Recognizing a helix and its neighboring loop on HPr with a nanobody

A protein surface that mixes oily side chains with polar groups poses two problems at once. A binder has to cover the hydrocarbon, and it has to replace the hydrogen bonds that polar groups give up when water is pushed away. The site considered here, a short helix and the loop leading into it, is such a surface. It belongs to the phosphocarrier protein HPr from a Chloroflexota bacterium, and the binder is a nanobody of 122 residues.

The target sequence is: MASIDLTVRNPSGLHARPAARFVQAAGRFSSKITVENLDREGSPSIDAKSILLVMTIGVGKGDRIRITALGDDAEPALEALREAVESGLGEPVGT

The starting nanobody is: QVQLQESGGGLVQAGGSLRLSCAASGNIRRIGNMGWYRQAPGKEREFVASISRDGDTLYADSVKGRFTISRDNAKNTVYLQMNSLKPEDTAVYYCAVDARLESDPSLLYLYWGQGTQVTVSS

Numbering runs sequentially along each chain and follows no antibody scheme. All structures and outcomes here are computed predictions, and none is a laboratory measurement.

The target's helix presents I51, L52, L53, M55 and T56, while the loop carries P44, K49 and S50. In the starting model, the nanobody's CDR3 residue D98 hydrogen bonds to target S50 and to the backbone of I51 and L52. In the same loop, A96 touches target L52, L108 touches I51, and L110 spans I51, L52 and M55. CDR1 contributes N33, against target S50 and L53, and CDR2 contributes L58, against P44. Framework residues Y37, F47 and W112 meet target L52, T56 and M55, respectively. Each step makes substitutions in the nanobody and compares the result with the current lead, initially this design.

The first step, R29Y+L107E+L108Q, is predicted to be damaging. In CDR3, E107 hydrogen bonds to target Q24, which the leucine only grazed, and Q108 trades packing on target I51 for a hydrogen bond to the K49 backbone. CDR1 position 29 has no lasting contact before or after. D98 loses its bond to the target's I51 backbone, so the new polar contacts may not repay what is given up. The starting design stays.

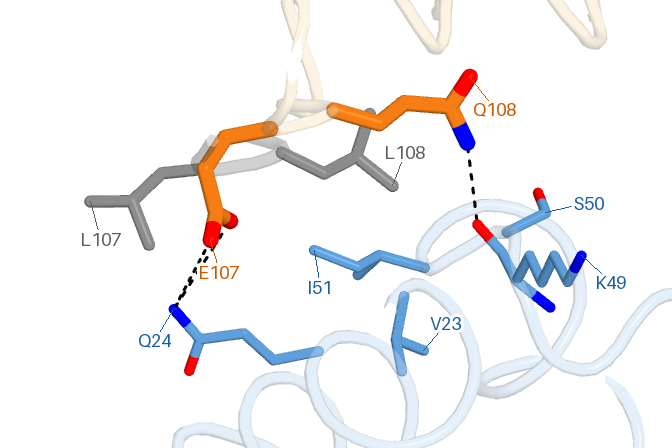
L108Q and L107E near target Q24, K49 and I51, with old side chains gray, new ones orange and target residues blue. Here and below, any dashes link polar atoms that lie close in one sampled model; the text follows the consensus of the predictions, so the two can differ.

L58D is predicted to be severely damaging. The CDR2 leucine rests on target P44, and with aspartate the model cannot place the nanobody reliably. A proline ring offers a carboxylate no hydrogen bond donor, so an oily contact is probably exchanged for a poorly accommodated charge. Leucine is kept.

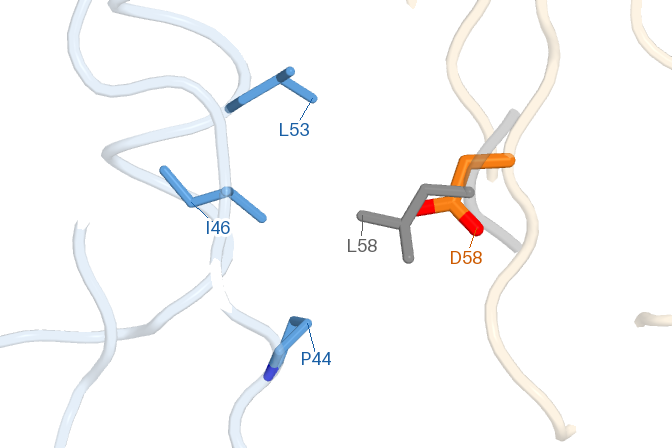
L58D beside target P44, I46 and L53.

The pair R29Y+L108Q is also predicted to be damaging, and is dropped. Y29, like the arginine, stays clear of the target. Q108 again leaves target I51 for the K49 backbone. That lost nonpolar contact is a plausible cost, although the two substitutions cannot be separated here.

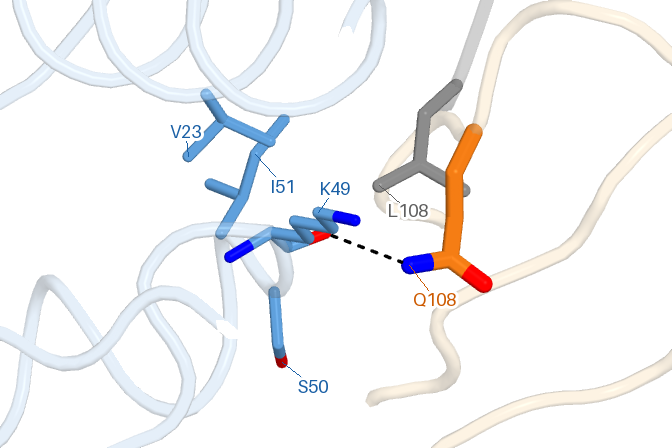
L108Q with target V23, K49, S50 and I51.

For A96L+L107E+L108Q, the prediction is a damaging effect. The original side chains touch target L52, graze Q24 and cover I51, respectively. The variant's position on the target is too uncertain to show what replaces those contacts, and the current lead is unchanged.

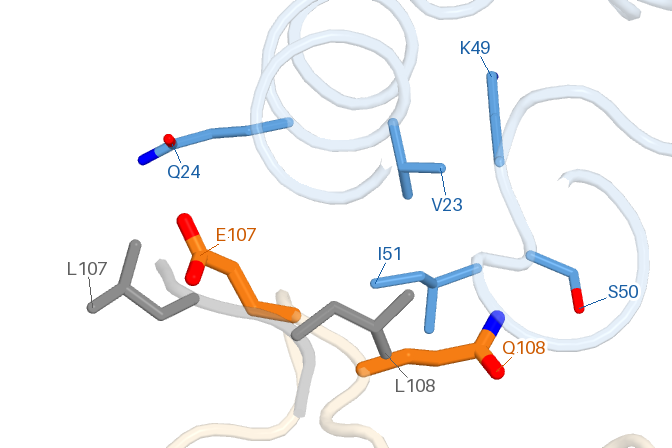
L108Q and L107E near target V23, Q24, K49 and I51.

R100Y is predicted to be tolerated, with no real change. Neither arginine nor tyrosine at this CDR3 position holds a contact with the target, which probably explains why exchanging a charge for a ring matters so little. The substitution is not adopted at this step.

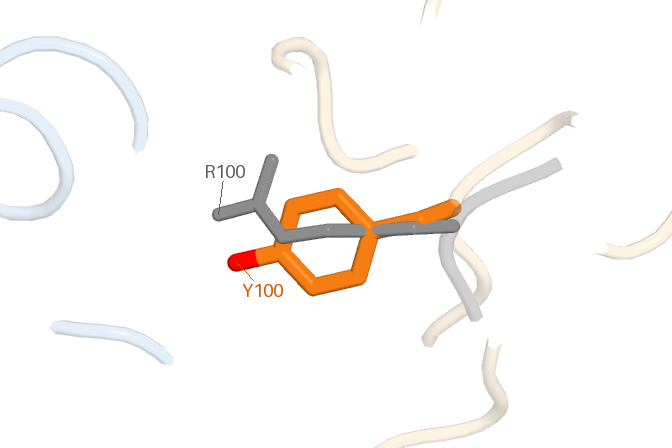
R100Y, with no target residue close enough to be drawn.

S50M, in the nanobody's CDR2, is predicted to be highly damaging. The serine lies at the very edge of contact with target L52 and L53, and the methionine variant has no dependable binding arrangement. Methionine would suit leucines chemically, so the likelier problem is a lack of room. Serine stays.

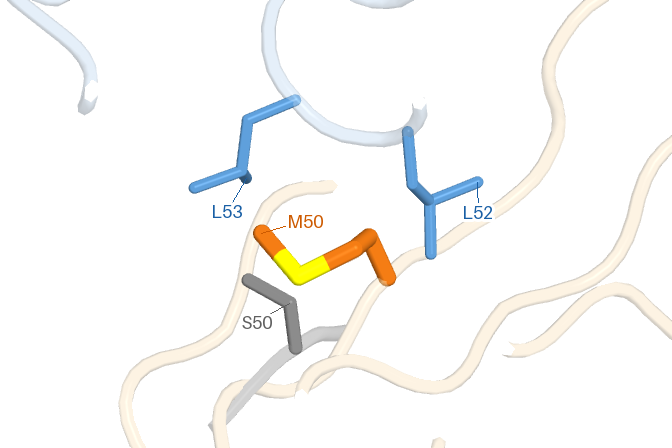
Nanobody S50M next to target L52 and L53.

Combining A96L+L108Q is predicted to be very damaging. Both substitutions alter residues that lie against the helix, at target L52 and I51, and the model no longer settles on a complex. With no trustworthy new contacts to inspect, neither can be singled out, and the pair is discarded.

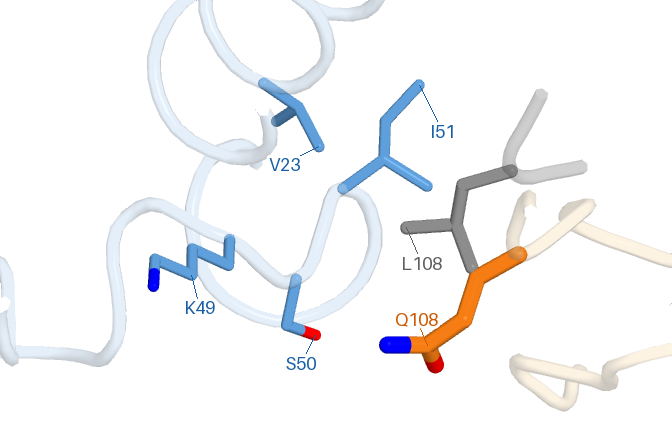
L108Q among target V23, K49, S50 and I51.

L107E+L108Q is predicted to be damaging as well, and is set aside. E107 only brushes target Q24, as leucine does, while Q108 once more gives up I51 to bond with the K49 backbone. Every losing combination in this CDR3 stretch so far includes L108Q, which suggests that the trade is a poor one in the starting design.

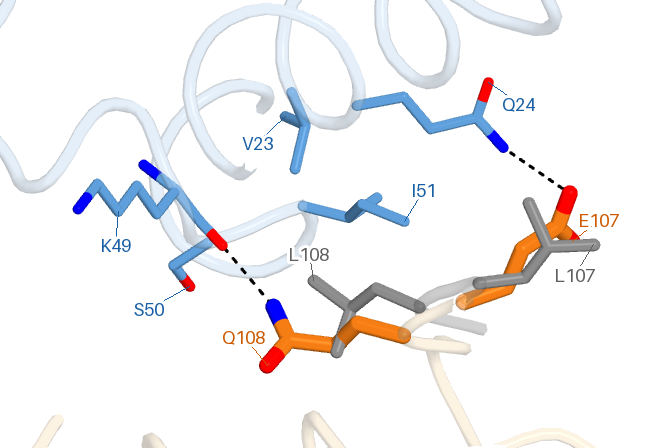
L107E and L108Q beside target Q24, K49 and I51.

R29Y+A96L+L107E is predicted to be advantageous and becomes the current lead. L96 meets target L52 as alanine did, but with more hydrocarbon to offer. Y29 remains out of contact and E107 only skims target Q24. Meanwhile, framework Y37 loses both its packing on target L52 and its hydrogen bond to that backbone. Leucine may be taking over the covering of L52, though no variant isolates its contribution.

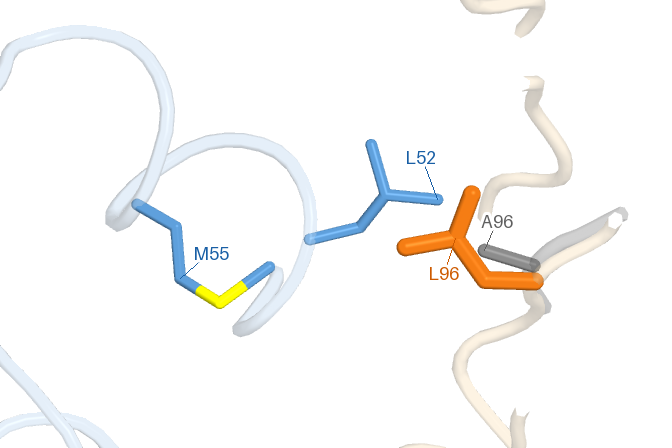
A96L against target L52 and M55.

On this new background, N33T+R100Y is predicted to be advantageous, and both substitutions are carried forward. In CDR1, N33 hydrogen bonds to target S50 and touches L53; T33 gives up the bond and lies against both L52 and L53. Its short, branched side chain with a methyl group plausibly fits the two leucines better. Y100 still makes no stable contact and was neutral earlier, so threonine is the likelier source of the gain, although it is not tested alone.

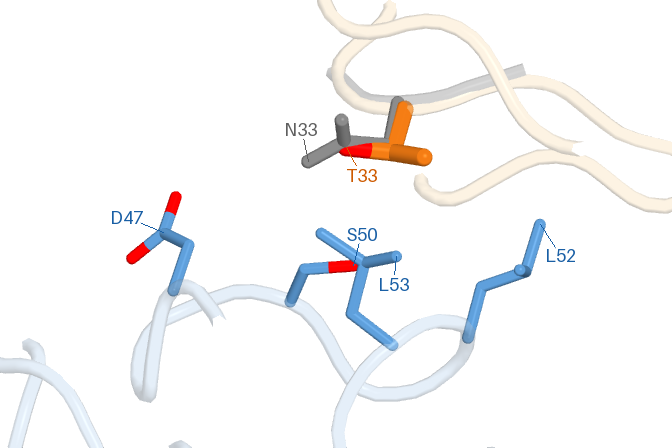
N33T with target D47, S50, L52 and L53.

T33D+D98E is predicted to be strongly damaging. D33 restores a hydrogen bond to target S50 but abandons L52 and L53, while E98 keeps the aspartate's bonds to S50 and the helix backbone. Elsewhere, L58 comes off target P44 and L110 off L52, although F47 gains contact with L52. The longer glutamate may shift the nanobody, and two carboxylates near the same serine may repel each other. The current lead stands.

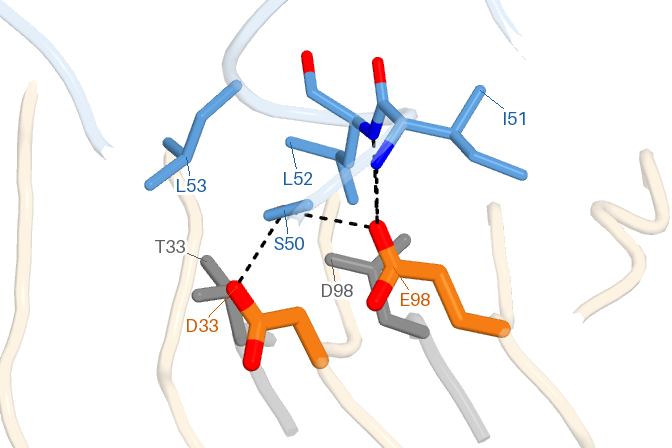
D98E and T33D facing target S50, I51, L52 and L53.

The prediction for G35Y+S50K+L110F is severely damaging, and none of the three is kept. Nanobody G35, in CDR1, and S50 sit just within reach of target L52, and L110 covers target I51, L52 and M55. All three grow larger, and the variant cannot be positioned with confidence. Crowding around the helix is a reasonable inference, but the blame cannot be divided.

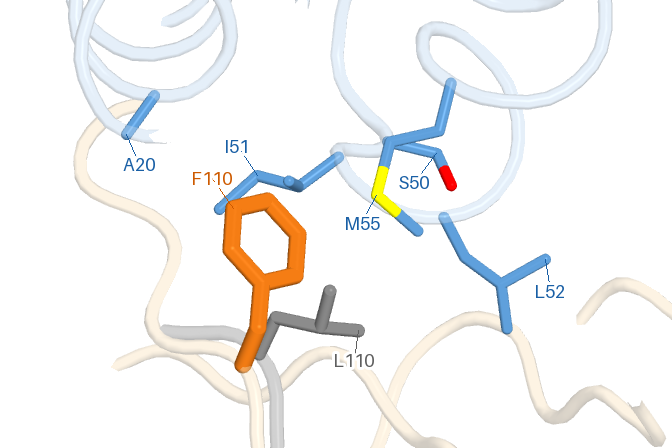
L110F, laid onto the earlier design's pose, near target I51, L52 and M55.

D98R is predicted to be highly damaging. Aspartate accepts hydrogen bonds where the target's helix begins, at S50, I51 and L52, and arginine leaves no credible complex. The first backbone NH groups of a helix lack partners within it and generally favor a nearby negative charge. A long, positive hydrogen bond donor would be ill suited to that role, and D98 remains.

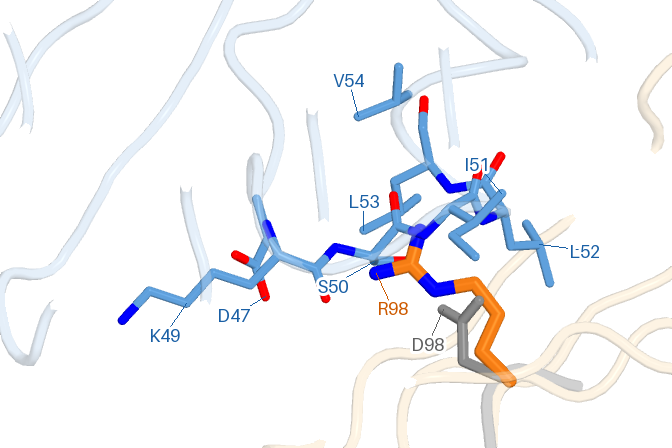
D98R, overlaid on the earlier design's pose, by target K49, S50, I51 and L52.

Y109F is predicted to be tolerated, leaving the design essentially level. Either ring makes only glancing contact with target I51, so the hydroxyl at this CDR3 position appears to add little. The current lead keeps tyrosine.

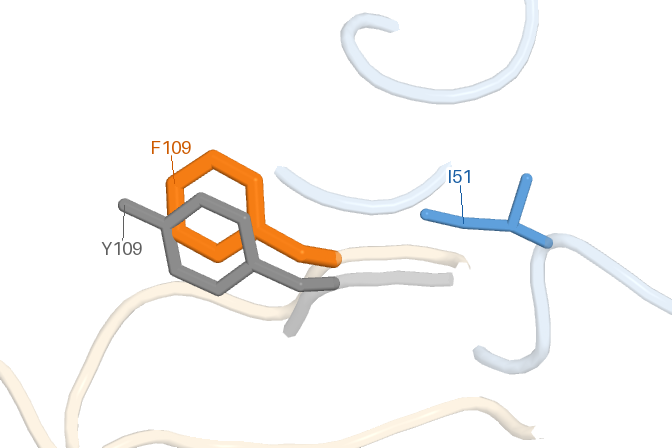
Y109F beside target I51.

L108Y is predicted to be very damaging and is not kept. Tyrosine retains the leucine's contact with target I51, extends to V23 and K49, and hydrogen bonds to the K49 backbone. These contacts do not explain the loss. The rigid ring might strain CDR3, but the safer lesson is that touching more of the target need not improve a design.

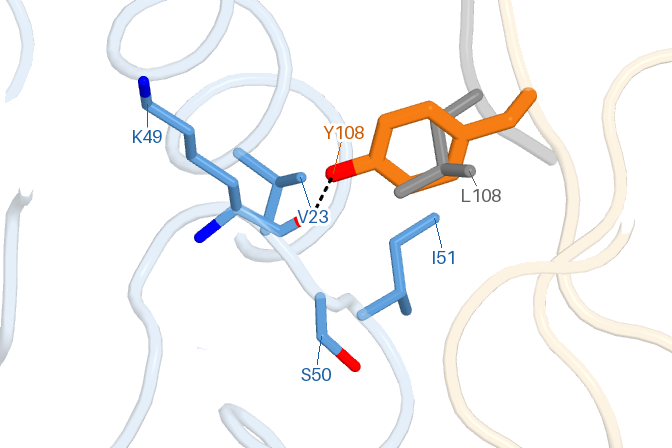
L108Y with target V23, K49, S50 and I51.

For D98I+E107D+Y109W, the predicted effect is again severely damaging. Positions 107 and 109 have only marginal contacts, with target Q24 and I51, whereas isoleucine at 98 cannot form the aspartate's side-chain hydrogen bonds. No reliable arrangement emerges. Losing the carboxylate is the likeliest cause, in line with D98R, though it is not isolated here. The set is rejected.

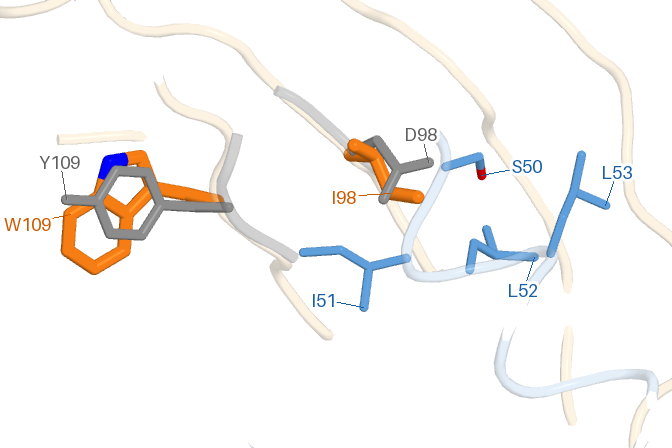
D98I and Y109W, placed on the earlier design's pose, near target S50, I51, L52 and L53.

L108Q, made alone, is predicted to be advantageous and joins the current lead. This time glutamine keeps the packing on target I51 while hydrogen bonding to the backbone of both K49 and I51, and D98 gains packing on target L52. In the earlier variants with readable contacts, Q108 reached K49 at the expense of I51. The substitutions accumulated since then may seat the nanobody so that the methylene groups and the amide can both be used.

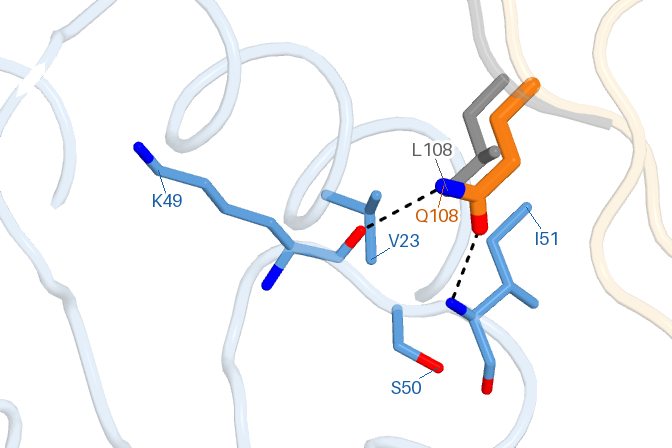
L108Q alongside target V23, K49, S50 and I51.

L58Y+L96D is predicted to be strongly damaging, so both leucines stay. They rest on target P44 and L52, respectively, and the variant's placement is unresolved. Burying aspartate against a leucine is probably costly, and tyrosine may be too bulky beside the proline, but the two effects cannot be distinguished.

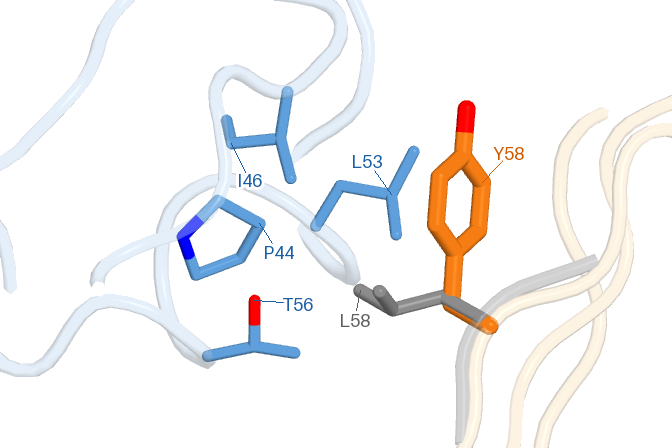
L58Y, superposed on the earlier design's pose, near target P44, I46, L53 and T56.

The best design overall carries R29Y+N33T+A96L+R100Y+L107E+L108Q. It is predicted to be far better than the starting nanobody, and its interface is modelled with confidence.

Its sequence is: QVQLQESGGGLVQAGGSLRLSCAASGNIYRIGTMGWYRQAPGKEREFVASISRDGDTLYADSVKGRFTISRDNAKNTVYLQMNSLKPEDTAVYYCLVDAYLESDPSEQYLYWGQGTQVTVSS

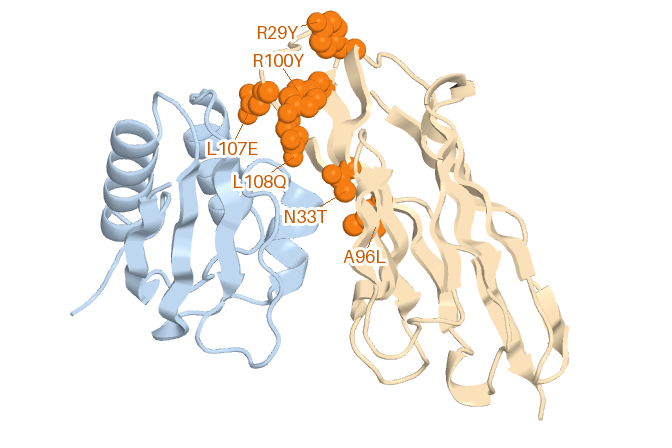
The final complex, with the target pale blue, the nanobody pale orange and side chains that differ from the start as orange spheres.

For this target, the predictions favor a short acidic side chain at the start of the helix, surrounded by moderately sized, largely nonpolar ones. Nanobody D98 supplies the acid, bonding to target S50 and the I51 and L52 backbone. T33, L96 and L110 enclose target L52, with T33 extending to L53 and L110 to I51 and M55. L58 covers target P44, and F47 meets T56. At nanobody position 108, glutamine is favored when it can bond to the backbone while still lying against target I51. Positions 29, 100, 107 and 109 contribute little direct contact.

The predictions argue against replacing D98, enlarging the nanobody's S50, putting tyrosine at 108 or placing aspartate at 58. Less certainly, because they appear only in combinations, acids at 33 or 96 and aromatic rings at 35, 58 or 110 are also to be avoided. A new hydrogen bond appears most useful here when the packing on the helix survives alongside it.